# A nanobody against a DUF695 protein

The target is a DUF695 domain-containing protein from Oscillospiraceae, and the sequence shown may be a single domain of it. The binder, a nanobody, addresses a largely helical site where acidic and polar side chains lie among hydrophobic ones.

Target sequence: MFFRKKDKTPKNFKIDELKFLSDEAKNAFNILEITETSQLVGKEGDNFYLDYCVESGDVADKVILYEMRTAVYFANTPKPDEKKLRWWYWKDNNTENEDLIENDNI

Starting nanobody: QVQLVETGGGLVQPGGSLRLSCTASGFTSDSSFMNWVRQAPGKGLEWLSRIYERTGSTKYADSVKGRFTISRDNAKNTLYLQMNSLQPDDTAVYFCARAEVSYDTYEPTVVSWGQGTQVTVSS

Computed backbone of the complex, before any changes:
Amino acid sequence: MFFRKKDKTPKNFKIDELKFLSDEAKNAFNILEITETSQLVGKEGDNFYLDYCVESGDVADKVILYEMRTAVYFANTPKPDEKKLRWWYWKDNNTENEDLIENDNI
Amino acid sequence: QVQLVETGGGLVQPGGSLRLSCTASGFTSDSSFMNWVRQAPGKGLEWLSRIYERTGSTKYADSVKGRFTISRDNAKNTLYLQMNSLQPDDTAVYFCARAEVSYDTYEPTVVSWGQGTQVTVSS
């Protein structure tokens, strides 16, 4: 009889169950035939976003990128930090909040 | 550092077929697009087709859709363009081009061009 020493494996969820994702992000994953968080393990959200842009034929809303990064974090983290389940945590700039108005002197 | 070499061009009669090859050397990533582009005499560049390397997703210009097929042999790191039903206005220099996506913009930018191969469709 082997024992599970301590379960470090994140639980598998359906993408549609993830309350931190918008309907658009859930639909984007569904278009990529990604329906469960186990499919995100060891993957990169930026690659899913690029795949979605290719499938849709245009550069999609960047919020979808940030939500896909969030979903990948969730899928790879057994005890996710609530702050990191917010899509704006995953924006490209050096701030965690909404991007500032561009222009250095406004 | 990625070098691209096109082969397979030549003279063909109208209605004929050719298959172009583009062999890539050097480091590549799967977040890239391989493209076929042509330049007819006295004209600008015309984009024809691309394949997205991560998924194999393809796209074609309307002018070649149904006649041309882009494909890739991963084992040989070689891109192909099968051209069927060739007509005189398909006469051009054909280039392969590699575009890469940076993760900060998600816009592809061409990073490498081949030197081109001449295709001439003439009676």

Nothing here has been measured, and all structures and effects on binding are computed. Residues are numbered sequentially along each chain, without an antibody numbering scheme. Each candidate is made from and compared with the reference, the best design up to that point.

In the starting complex, the binder's CDR1 touches target Asn47 and Val54, and its CDR2 gathers around target Asp51. CDR3 reaches target Asp46, Asn47, Tyr49, Leu50, Lys62 and Leu65.

## The helical face from Asn47 to Val54

After Ser57Arg in CDR2, the predicted affinity for the target is lower. The serine only grazes target Val54, and the arginine variant cannot be placed reliably. A positive charge might seem suited to an acidic site, but a long side chain may fit poorly here.

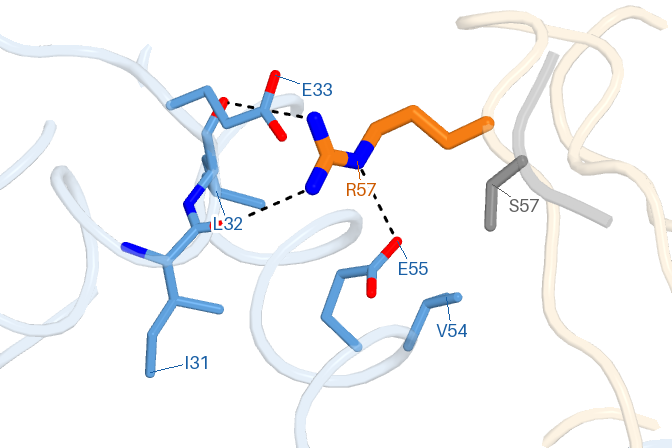
Ser57Arg near target Val54 and Glu55, with the old side chain in gray, the new one in orange and target residues in blue. Here and below, any dashes link polar atoms that lie close in one sampled model; the description keeps to bonds found in a majority of the models.

After Tyr52Met + Val101His, the binder is expected to lose affinity relative to the reference. Binder Tyr52 rests against target Leu50, Asp51 and Val54 and hydrogen-bonds to Asp51, while Val101 in CDR3 also meets Leu50. The new geometry is uncertain, but methionine lacks the hydroxyl and histidine brings polarity to a hydrophobic contact, so either could be responsible.

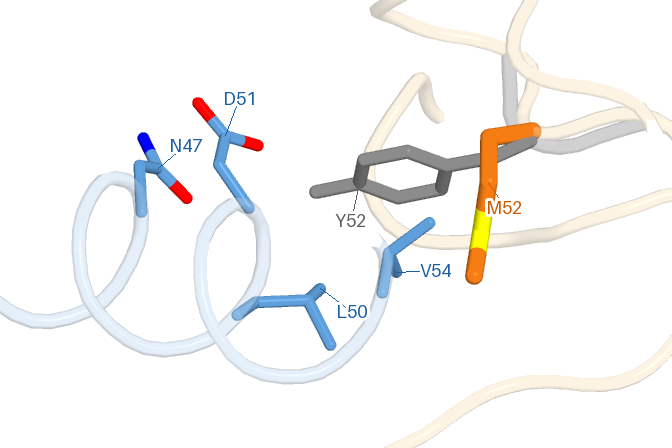
Tyr52Met, overlaid on the earlier pose, with target Leu50, Asp51 and Val54.

Ser31Thr + Thr105Val, compared with the reference, is predicted to enhance affinity. In CDR1, Ser31 hydrogen-bonds to target Asn47, whereas threonine, with its extra methyl group, lies against target Leu50. Binder position 105 makes no lasting contact in either form.

Elsewhere, binder Arg54 and Thr55 gain packing against target Asp51, and binder Tyr103 against target Leu65. Binder Tyr52 leaves target Leu50, and CDR3 loses hydrogen bonds to target Asp46 and Asn47. The new packing may outweigh these losses, though neither replacement can be credited alone. Both are carried forward.

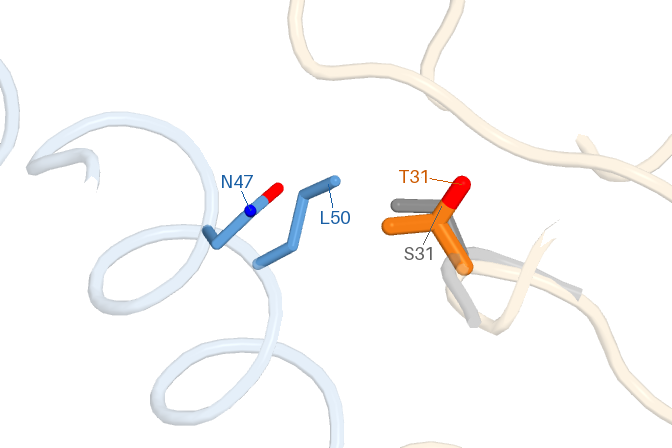
Ser31Thr beside target Asn47 and Leu50, with the old binder overlaid on the new pose.

## CDR2, CDR3 and the flanks of the site

With Lys59Gln + Tyr103Trp, the complex is predicted to form much less readily. Binder Lys59 has no steady partner in this reference, but Tyr103 lies against target Asp46, Leu65, Arg69 and Asp92 and hydrogen-bonds to Arg69. The larger indole may not fit there, although the candidate has no dependable pose and the glutamine may contribute.

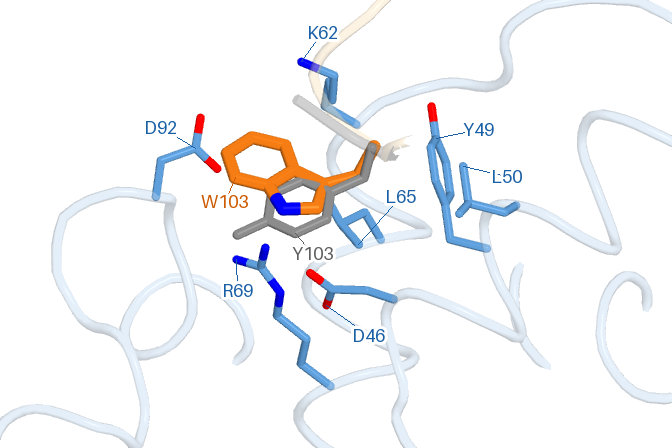
Tyr103Trp among target Asp46, Leu65, Arg69 and Asp92.

Ser57Trp + Asp104Ile is expected to weaken binding greatly. Binder Asp104 sits near the like-charged target Asp92, so removing its charge might relieve a repulsion. Any such benefit is outweighed, perhaps because tryptophan crowds the spot where binder Ser57 skims target Val54 and Glu55. No trustworthy structure is available to settle this.

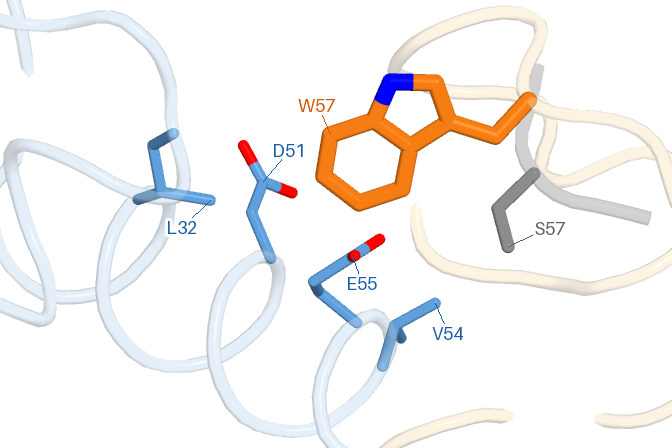
Ser57Trp with target Leu32, Asp51, Val54 and Glu55.

After Thr55Lys + Ser57Tyr, the computed affinity is far lower. The binder's compact Thr55 had rested on target Asp51, with Ser57 at the margin of the contact, and the enlarged loop finds no clear placement. Arginine, tryptophan and tyrosine at position 57 all accompany losses, which suggests limited room, though only arginine is examined alone.

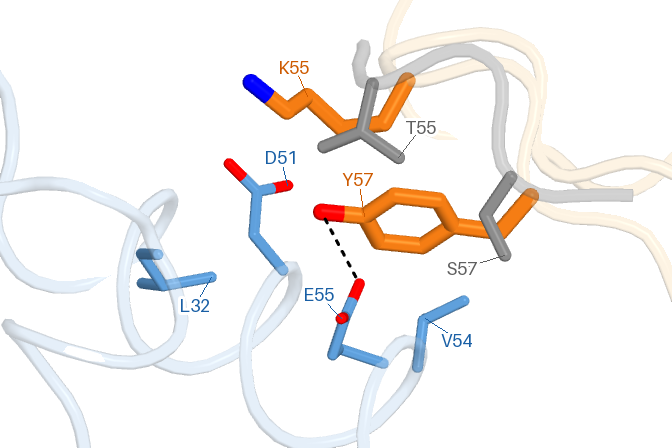
Thr55Lys + Ser57Tyr near target Asp51, Val54 and Glu55.

After Phe33Ile + Tyr103Arg, the binder shows a predicted gain in affinity over the reference. Ile33 in CDR1 keeps the phenylalanine's contact with target Val54. Binder Arg103 gives up the tyrosine's partners to hydrogen-bond with target Asn47 and lie along Leu50, a role suited to its polar tip and aliphatic stem.

The whole pose shifts. Target Glu55 now forms a salt bridge with binder Arg50 and a hydrogen bond with binder Ser57, while its backbone accepts a hydrogen bond from binder Lys59. Binder Asp104 also moves clear of target Asp92. The gain plausibly comes from this wider rearrangement, and the pair is retained in the new reference.

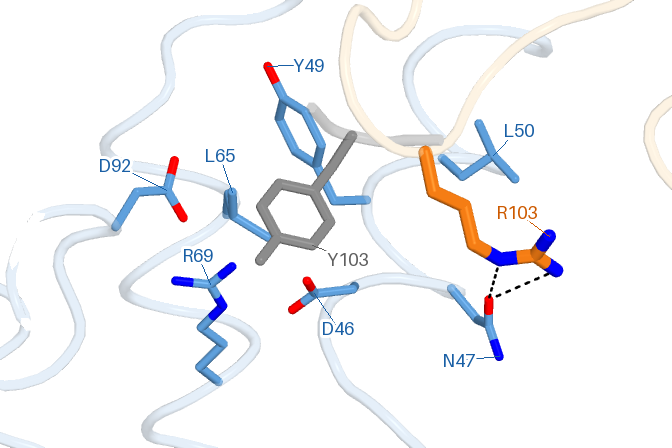
Tyr103Arg with target Asp46, Asn47, Leu50, Arg69 and Asp92.

## Around target Asn47 and Asp51

Arg54Leu + Thr55Asn is predicted to reduce affinity sharply. Binder Arg54 leans on target Asn47 and forms a salt bridge with Asp51, which binder Thr55 also touches. The new contacts are unresolved, but neither leucine nor asparagine can supply the lost charge.

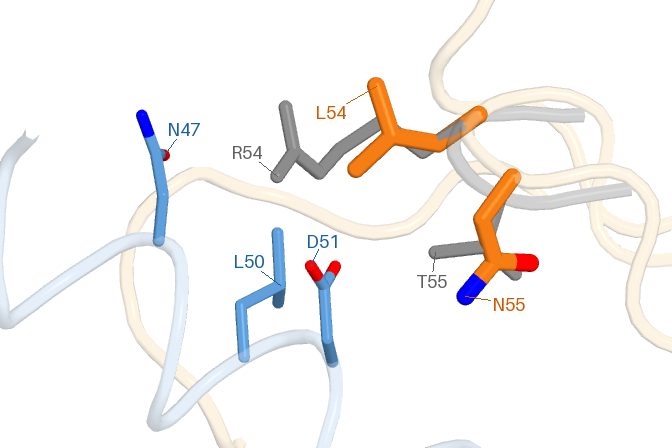
Arg54Leu + Thr55Asn, overlaid on the earlier pose, with target Asn47, Leu50 and Asp51.

If the binder undergoes Arg54Lys + Arg103Tyr, its complex is expected to form far less readily. Both arginines had touched target Asn47, and no convincing pose emerges without them. Lysine keeps the charge but may not reproduce arginine's reach and pairing with target Asp51. Tyrosine, accommodated at position 103 earlier, may suit the shifted interface poorly. The effects cannot be separated.

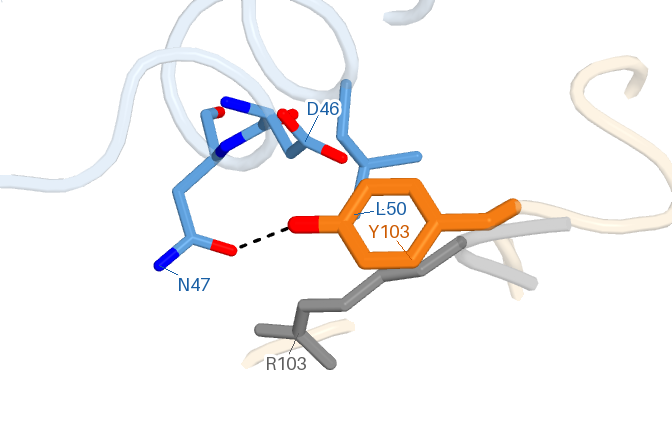
Arg103Tyr near target Asp46, Asn47 and Leu50.

Lys59Arg + Arg103Lys is expected to weaken binding. Binder position 59 exchanges its hydrogen bond to the backbone of target Glu55 for a salt bridge with that residue. Binder Lys103 still bonds to target Asn47, adds a salt bridge to Glu44 and packs against Asp46 instead of Leu50. These contacts do not readily explain the loss, and they show that added salt bridges need not improve a design.

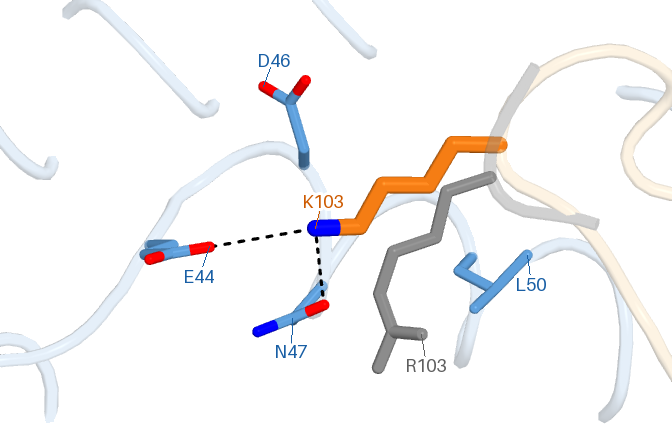
Arg103Lys with target Glu44, Asp46, Asn47 and Leu50.

After Tyr52Ser + Arg54Trp, the modelled affinity is much lower. In the reference, binder Tyr52 hydrogen-bonds to target Asp51 and covers Val54, while binder Arg54 pairs with the same aspartate. The variant's placement is uncertain, but serine is probably too short to stand in for tyrosine, and tryptophan is uncharged.

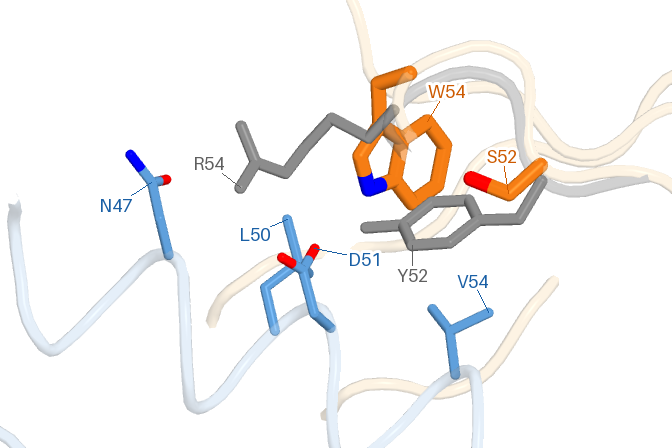
Tyr52Ser + Arg54Trp, overlaid on the earlier pose, with target Asn47, Asp51 and Val54.

After Arg54Leu alone, the binder shows a large predicted loss in affinity. The salt bridge to target Asp51 becomes impossible, and no well-defined complex results. The leucine is therefore sufficient for a severe loss without the Thr55Asn that accompanied it earlier.

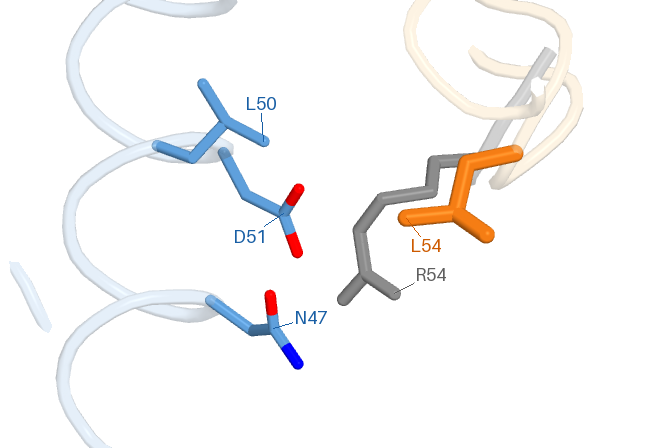
Arg54Leu, overlaid on the earlier pose, beside target Asn47, Leu50 and Asp51.

Tyr52Pro + Ser102Tyr is predicted to reduce affinity greatly. Proline removes the ring and hydroxyl that meet target Asp51 and Val54, and it may distort CDR2. In CDR3, tyrosine adds bulk where Ser102 only brushes target Leu50. With no reliable pose, either change remains a possible cause.

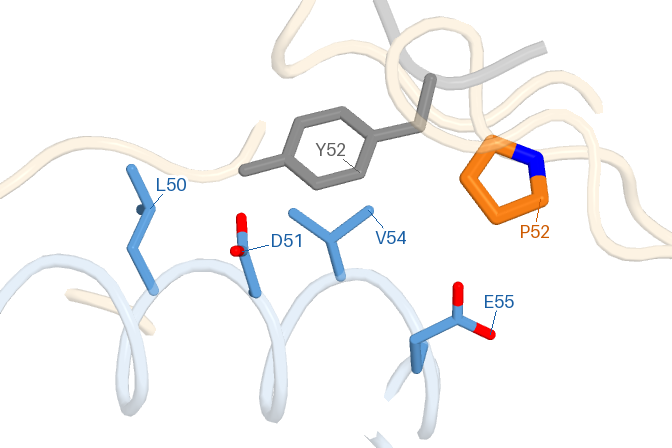
Tyr52Pro with target Leu50, Asp51, Val54 and Glu55.

## Along the helix and into the adjoining loop

With Pro108Ile, the complex is predicted to form more readily. The CDR3 proline has no consistent contact, whereas isoleucine reaches target Val54 and the loop residue Gly57. Binder Tyr106 also gains contact with target Leu65. The branched side chain probably extends the hydrophobic interface, and removing proline may help CDR3 settle. This candidate becomes the reference.

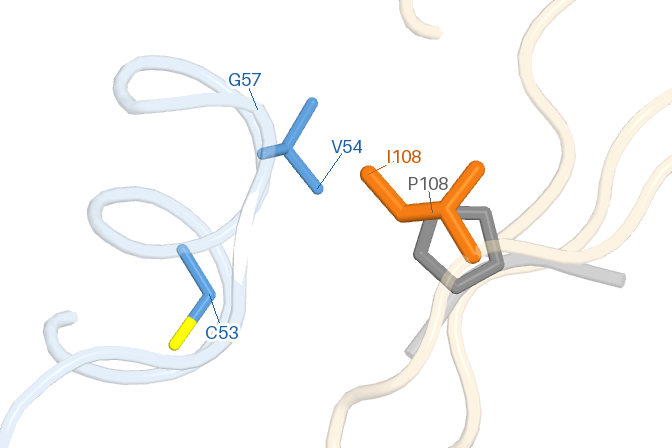
Pro108Ile beside target Cys53, Val54 and Gly57.

Arg54Gln is expected to weaken binding severely. Glutamine can donate hydrogen bonds but cannot replace the salt bridge to target Asp51, and the variant has no settled pose. Together with the leucine, tryptophan and lysine candidates, this suggests a need for arginine's charge and perhaps its shape.

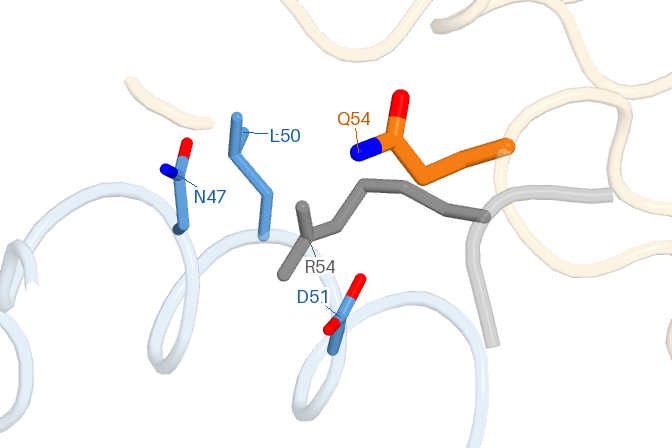
Arg54Gln near target Asn47, Leu50 and Asp51.

After Tyr106Phe, the predicted affinity is lower. Binder Tyr106 nestles among target Tyr49, Leu50, Cys53, Val59 and Leu65. Phenylalanine retains much of this packing but trades Cys53 and Val59 for target Lys62. The hydroxyl has no evident hydrogen bond to the target in the reference, so it may instead influence how the ring is seated.

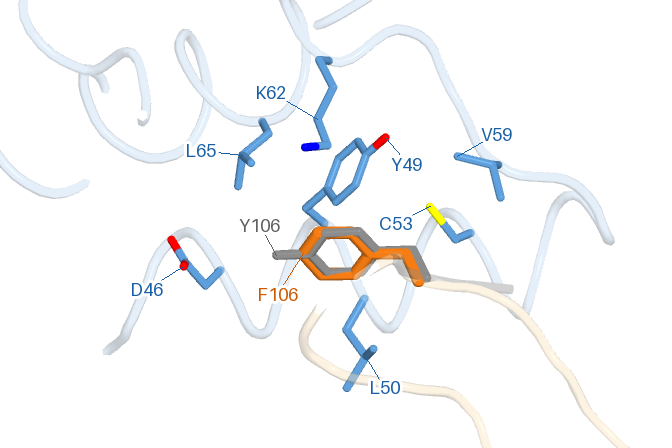
Tyr106Phe among target Tyr49, Leu50, Cys53, Val59, Lys62 and Leu65.

## The interface as a whole

The best design carries Ser31Thr + Phe33Ile + Tyr103Arg + Thr105Val + Pro108Ile. It is predicted to bind far better than the starting nanobody, with moderate confidence in the modelled interface.

Its sequence: QVQLVETGGGLVQPGGSLRLSCTASGFTSDTSIMNWVRQAPGKGLEWLSRIYERTGSTKYADSVKGRFTISRDNAKNTLYLQMNSLQPDDTAVYFCARAEVSRDVYEITVVSWGQGTQVTVSS

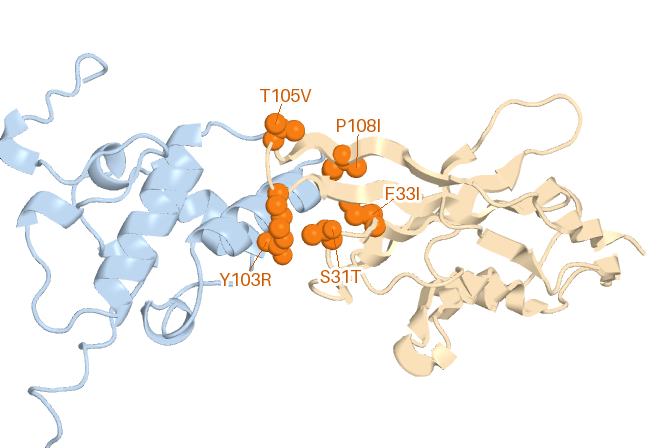
The final complex, with the target in pale blue, the binder in pale orange and side chains that differ from the start as orange spheres.

The predictions favor a binder whose CDR2 complements the acidic side chains of the helix. Target Asp51 is best served by arginine at binder position 54 and tyrosine at 52, with a compact threonine at 55. Target Glu55 is met by binder Arg50, Ser57 and Lys59. In CDR3, arginine at 103, introduced together with Ile33, spans target Asn47 and Leu50.

The hydrophobic surface is best matched by branched aliphatic residues at binder positions 33, 101 and 108, surrounding target Val54, and by tyrosine at 106 against the patch around target Tyr49 and Leu65. The predictions argue against replacing binder Arg54 or Tyr52, enlarging position 57, removing the hydroxyl at 106, or adding positive charge merely because the site is acidic.